Scientist: The target is a DUF2283 domain-containing protein from a Verrucomicrobiota bacterium: MSSVKHMLFVRSSKPPIVEIDSESGGVYVRFSDKAVAKTIERQSDGPIITVDVDRQGEVVGIEGLCFTEFSLSQILRQASVRADRVDLSKARFRTAASAHAAAVA

The starting nanobody, numbered sequentially, is: QVQLQESGGGLVQAGGSLRLSCAASGSITNIKFMGWYRQAPGKQRELVAVITDSLTMYADSVKGRFTISRDNAKNTVYLQMDSLRPEDTAVYYCNAGEGMRHIFRYWGQGTQVTVSS

The two are predicted to dock like this:
């Protein structure tokens, strides 16, 4: 059980939205707008990776922290997530609003 | 809304030790991970250590010298810093992330650590 990672799947073919928080180095790759039912932690040699899944067990998004550099294919591989129906070259990248500015107030 | 309060910073000689504390309060039930970042003057903020329910992670520069730990009863995360070097001189910030799609981050005000050679 612990030696075998269960592969998770993205059902949607829509391009993902990638949100990056430059202050923390956090990245969220969002494939779906469905509600998250469960978050699964993935053991990794570097970044901390979690996978959000819906009630059907299909991937909503992937959160990563501590990437030194990344590509979407690398993130999918490290998360043990397949997104075969998605054209990753069409991903849209957004910077997240920094909580730093809000906390200063 | 989550508030973070750091303490434990100060001046220490190289080779010495410090223990930083960060107490979390407010709407803390959705906090998924907590961690420490640091920022030296003129440099970008960098990750030092992170703890989740099941994992810890350290920057390569501090592995073997720093230890992150957590007291869930007190909602407090600690950073034990041993074998300190002048290069560890920085403001150390506590950080916390909420659950589910966690690009939201909370930051403390920071605590200064100065390591003299």
């Amino acid at each position: 059980m612990s030696s075998v990672k269960h592969m998770l799947f993205v059902r949607s073919s829509k391009p993902p939205i990638v949100e990056i928080d430059s202050e923390s180095g956090g990245v969220y790759v969002r494939f779906s707008d469905k509600a998250v039912a469960k978050t699964i932690e993935r053991q990794s040699d570097g970044p901390i990776i979690t996978v959000d899944v819906d009630r059907q067990g299909e991937v909503v998004g992937i959160e990563g922290l501590c990437f030194t550099e990344f590509s979407l294919s690398q993130i999918l591989r490290q998360a043990s997530v397949r997104a075969d129906r998605v054209d990753l070259s069409k991903a849209r990248f957004r910077t997240a609003a920094s909580a730093h500015a809000a906390a200063v107030a | 809304q989550v508030q973070l309060q750091e303490s434990g910073g100060g001046l220490v000689q190289a080779g010495g030790s410090l223990r930083l504390s960060c107490a979390a309060s407010g709407s803390i039930t959705n906090i998924k991970f907590m961690g420490w970042y640091r920022q030296a003057p003129g440099k970008q903020r960098e990750l030092v250590a992170v703890i989740t329910d099941s994992l810890t992670m350290y920057a390569d520069s501090v592995k073997g010298r720093f230890t992150i730990s957590r007291d869930n009863a007190k909602n407090t995360v600690y950073l034990q810093m041993d074998s300190l070097r002048p290069e560890d001189t920085a403001v150390y910030y506590c950080n916390a992330g909420e659950g589910m799609r966690h690009i939201f981050r909370y930051w403390g005000q920071g605590t200064q650590v100065t390591v003299s050679s």

Colleague: Every structure and binding outcome here is computed, not measured.

Scientist: In the binder's CDR2, Asp53 grazes target Glu41 and Ser54 hydrogen-bonds to it. What does D53E/S54Y do?

Colleague: The predicted effect is negative, and no reliable pose emerges. Tyrosine may be too large to replace serine's short hydrogen bond, though either mutation could be responsible.

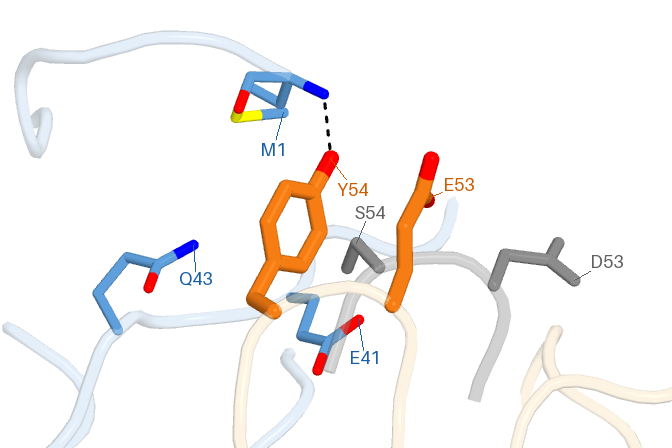
D53E/S54Y near target Glu41 and Gln43, with old side chains gray, new ones orange and target residues blue. These views use one predicted model apiece and draw its polar contacts as dashes; the description keeps to bonds found in a majority of the models.

Scientist: And M57L/H102K? Met57 lies against target Ile48 and Cys66, while His102 in CDR3 hydrogen-bonds to target Glu63.

Colleague: The modelled interaction is about unchanged, so we keep the starting design. Leu57 covers the same residues, and Lys102 reaches target Thr50 and Asp52 with a hydrogen bond and a salt bridge. Losses elsewhere, including binder Arg45's salt bridge to target Glu23, may offset that.

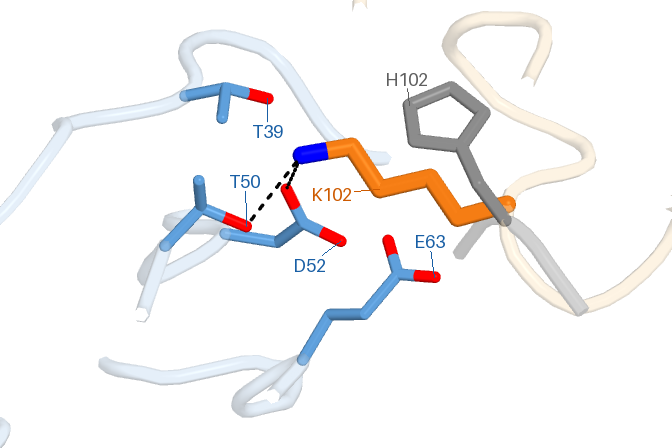
H102K with target Thr50, Asp52 and Glu63.

Scientist: S54F/R101I replaces that same serine and a CDR3 arginine close to the like charge of target Arg30. How does it fare?

Colleague: It is predicted to weaken binding, with the pose uncertain. Phenylalanine cannot reproduce the hydroxyl's bond to target Glu41, which might outweigh any relief of repulsion.

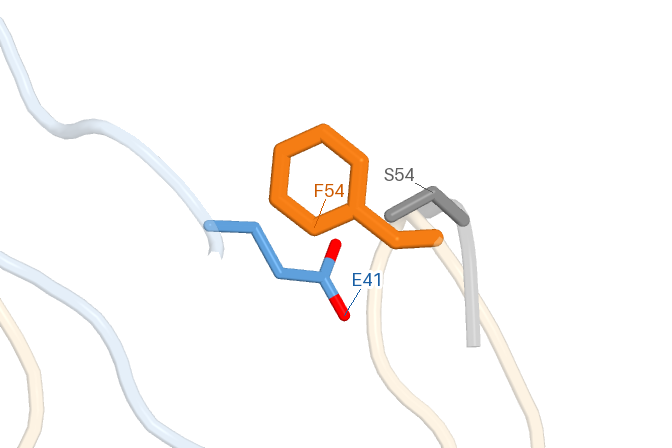
S54F beside target Glu41.

Scientist: What about T52R/M57F? In CDR2, Thr52 hydrogen-bonds to target Glu41, and both it and Met57 touch target Ile48.

Colleague: The modelled interaction gets stronger, making this the running best. In a shifted pose, Arg52 lies along target Ile48 and Thr50 and forms a salt bridge with Glu63. Phe57 covers target Gly46, Ile48 and Cys66, and binder Leu55 now meets target Glu41 and Ile48. Charge pairing and broader packing plausibly both help.

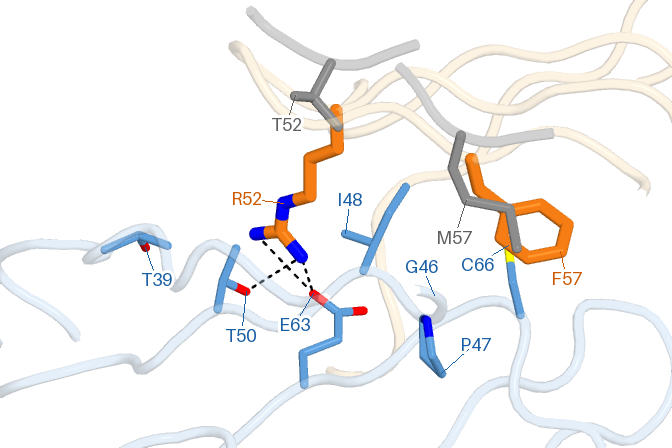
T52R/M57F with target Gly46, Ile48, Thr50, Glu63 and Cys66.

Scientist: Take F33L/L55G/G99D. Phe33 in CDR1 rests on target Leu65, Leu55 on target Glu41, Gln43 and Ile48, and Gly99 in CDR3 skims target Glu63.

Colleague: Here the predicted effect is negative. The binder moves, none of the new residues holds a steady contact, and Arg52 loses its salt bridge. Glycine removes a packing side chain and aspartate may be repelled by target Glu63, but their shares are unclear.

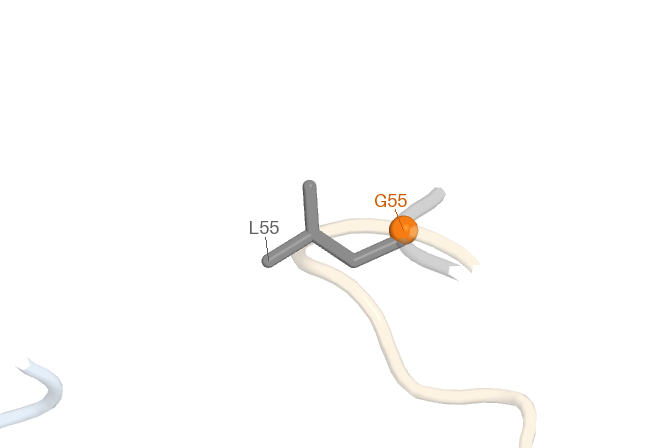
L55G, with the old binder laid onto the new pose and no target residue near enough to draw.

Scientist: How about T56F/F57L/F104Y? Thr56 only brushes target Ile48, Phe57 covers the patch around it, and Phe104 in CDR3 touches target Ala99.

Colleague: The modelled interaction gets weaker. All three keep their partners, so the contacts explain little, although binder Ser54 loses a backbone hydrogen bond to target Glu41.

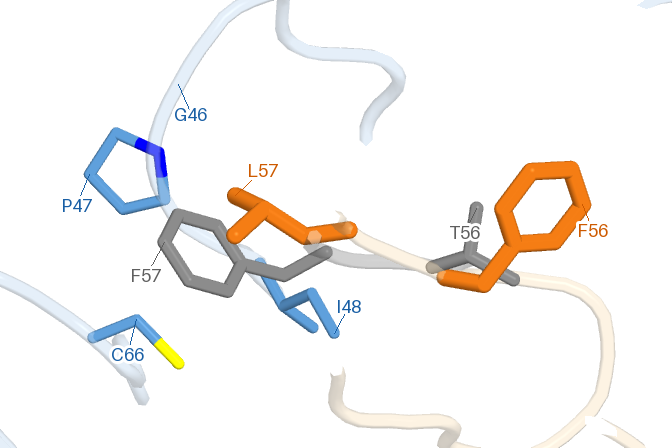
T56F and F57L near target Gly46, Ile48 and Cys66.

Scientist: R52Y/F57L/R105E alters the bridge to target Glu63, the ring on target Ile48, and CDR3's Arg105, which bonds to target Asp21 and Ser24. What happens?

Colleague: It is predicted to weaken binding, and the binder cannot be placed with confidence. Removing two positive charges and adding a negative one probably suits this acidic surface poorly.

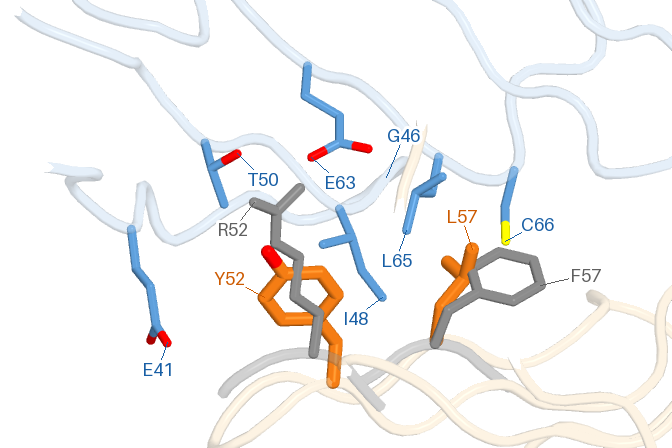
R52Y and F57L with target Ile48, Thr50, Glu63 and Cys66.

Scientist: And D53G alone? Asp53 now sits against target Glu41, acid beside acid.

Colleague: The predicted effect is positive, and it becomes the running best. Gly53 hardly contacts that glutamate, so the gain likely comes from removing repulsion. Glycine may also let the loop turn more easily.

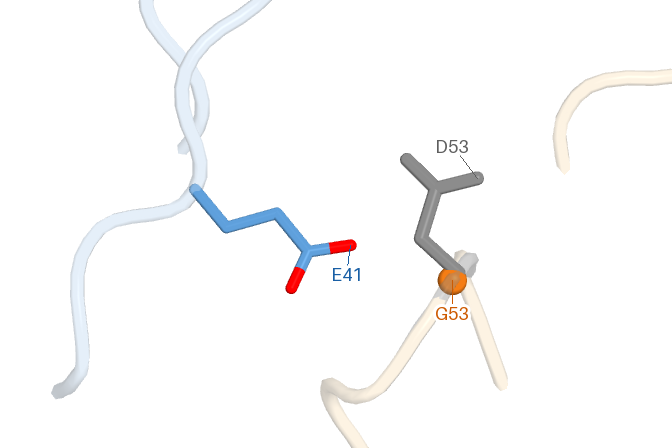
D53G beside target Glu41.

Scientist: Consider F57L/H102N/I103F. Phe57 still covers target Gly46, Ile48 and Cys66. In CDR3, His102 now has no stable partner and Ile103 just grazes target Ala99.

Colleague: The modelled interaction weakens. Phe103 spreads over target Asp21, Gly26, Val27, Glu63 and Leu65, but the pose shifts and binder Met100 leaves the first two. Leu57 still packs, and Asn102 finds no partner. The new ring may simply displace existing contacts.

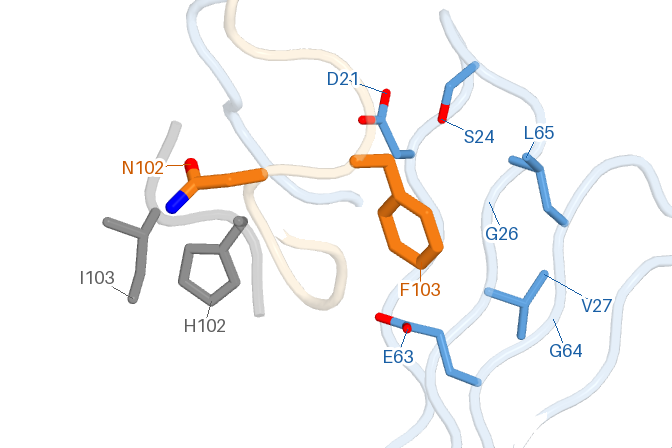
H102N and I103F near target Asp21, Gly26, Val27, Glu63 and Leu65, with the old binder laid onto the new pose.

Scientist: What does L55I do, given that Leu55 touches target Glu41, Gln43 and Ile48?

Colleague: Its predicted effect is negative. Isoleucine keeps the other two contacts but misses target Gln43. It branches closer to the backbone, which suggests that shape matters here as well as hydrophobicity.

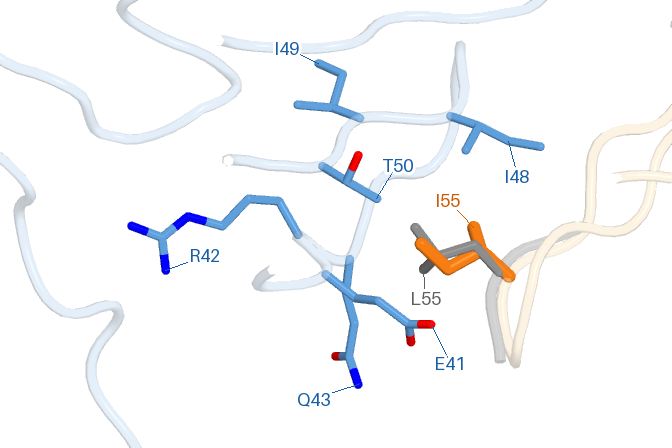
L55I with target Glu41, Gln43 and Ile48.

Scientist: S54R/L55H changes that leucine together with the serine that holds target Glu41 through two hydrogen bonds. What is the result?

Colleague: The modelled interaction gets much weaker. The pose shifts, and Arg54 scarcely reaches target Glu41. His55 hydrogen-bonds to it but lacks leucine's packing on target Gln43 and Ile48. Opposite charge apparently cannot replace a close fit.

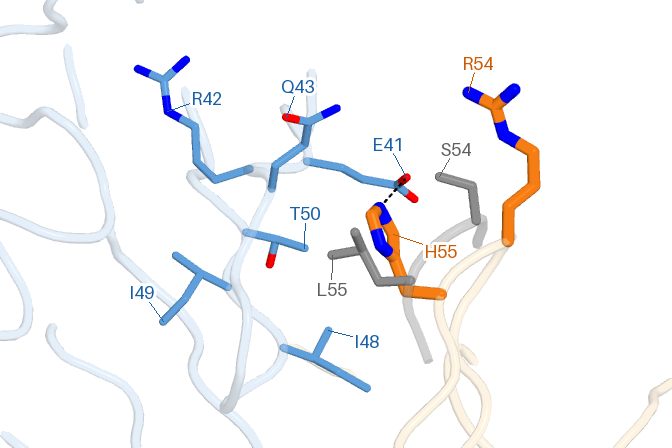
S54R/L55H near target Glu41, Gln43 and Ile48.

Scientist: And R52H? The arginine packs against target Ile48 and Thr50 and pairs with Glu63.

Colleague: That is predicted to weaken binding. His52 touches target Ile48 and Leu65, but leaves Thr50 and offers Glu63 only a hydrogen bond. Being shorter and mostly neutral, it is probably a poorer partner for the acid.

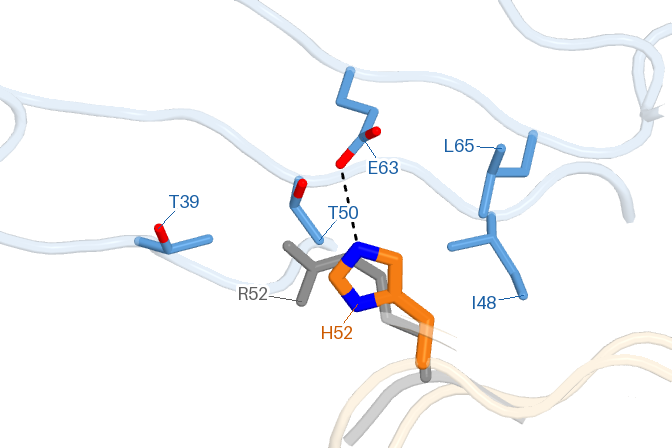
R52H with target Ile48, Thr50, Glu63 and Leu65.

Scientist: What about S54P/L55F/G99N? Ser54 bonds to target Glu41, Leu55 packs beside it, and Gly99 lightly touches target Glu63.

Colleague: The predicted effect is strongly negative. The binder shifts, all three new residues make only glancing contact, and Met100 loses some packing. Proline has neither a hydroxyl nor a backbone NH, which probably contributes to losing the hold on target Glu41.

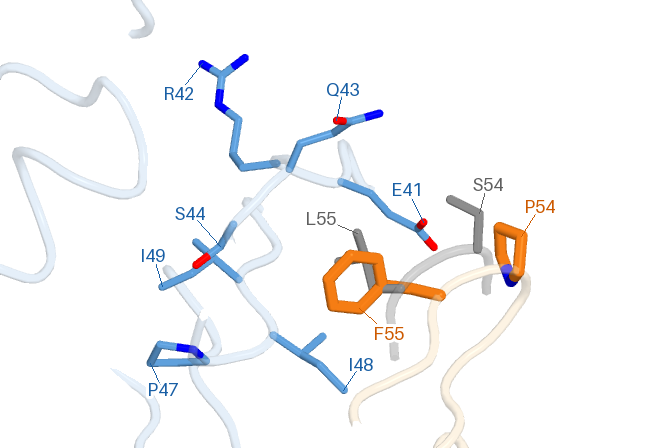
S54P and L55F near target Glu41, Arg42 and Ile48.

Scientist: In F33I/F104L, Phe33 starts on target Leu65, while Phe104 has no lasting contact by now. How does it do?

Colleague: The modelled interaction strengthens, and we carry both mutations into the running best. Ile33 stays on target Leu65, and Leu104 grazes target Ala99. Binder Arg52 also reaches target Leu65, and Arg101 hydrogen-bonds to target Tyr28. Smaller side chains may let neighbours settle, though the contacts give no clear cause.

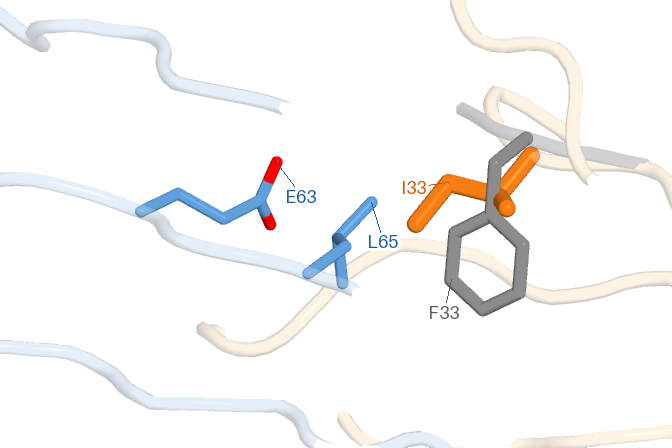
F33I with target Glu63 and Leu65.

Scientist: M100A/R101I/I103A is all in CDR3. Met100 spans target Asp21, Gly26, Val27, Tyr28 and Glu63. Arg101 bonds to target Tyr28 but lies near Arg30, and Ile103 touches target Ala96.

Colleague: This is predicted to strengthen binding and becomes the running best. Ala100 makes backbone hydrogen bonds to target Ser24 and Glu63, while Ile101 packs on the target strands at Glu19, Ile20, Val27 and Tyr28. Ala103 contributes little contact, and Leu104 settles on target Glu23 and Ser24, although Arg105 loses its salt bridge.

The alanines may make room for isoleucine, which also removes a repulsion. R101I fared poorly alongside S54F, so its value may depend on the accompanying mutations.

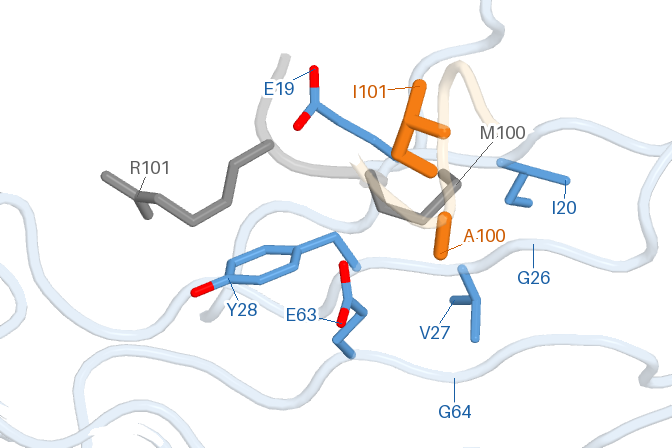
M100A and R101I with target Glu19, Ile20, Val27, Tyr28 and Glu63.

Scientist: And V50H/L55F/L104Q? Val50 in CDR2 lies on target Ile48 and Cys66, Leu55 on target Glu41, Gln43 and Ile48, and Leu104 on target Glu23 and Ser24.

Colleague: The modelled interaction gets far weaker, with no dependable pose. Two nonpolar contacts turn polar and a third grows bulkier, so any of them could spoil the fit.

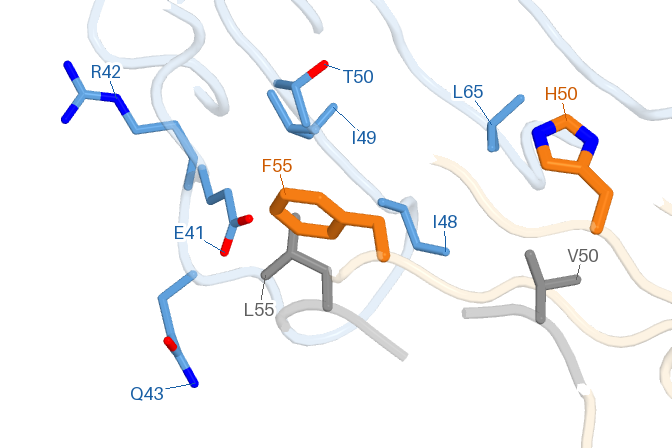
V50H and L55F near target Glu41, Gln43, Ile48 and Leu65.

Scientist: Which design is best overall?

Colleague: The one with F33I/T52R/D53G/M57F/M100A/R101I/I103A/F104L. It has a confidently modelled interface and is predicted to bind far more strongly than the start: QVQLQESGGGLVQAGGSLRLSCAASGSITNIKIMGWYRQAPGKQRELVAVIRGSLTFYADSVKGRFTISRDNAKNTVYLQMDSLRPEDTAVYYCNAGEGAIHALRYWGQGTQVTVSS

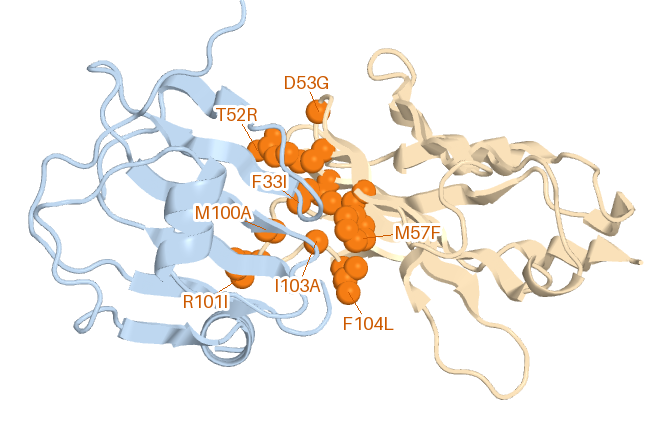
The final complex, with the target pale blue, the binder pale orange and side chains that differ from the start as orange spheres.

Scientist: So what does this target want from a binder?

Colleague: The predictions favor nonpolar cover for target Ile48, Leu65 and Cys66, supplied by binder Ile33, Leu47, Val50, Leu55 and Phe57. Target Glu63 suits the long, positive Arg52, while target Glu41 suits a small hydrogen-bonding Ser54 with Gly53 beside it. In CDR3, they favor alanines at 100 and 103, with Ile101 on target Val27 and Tyr28 and Leu104 by target Glu23 and Ser24.

They disfavor an acid at binder position 53, histidine at 52, and even isoleucine in place of Leu55. Bulk or proline at 54 and loss of the ring at 57 also look risky, though those mutations only appear in combinations.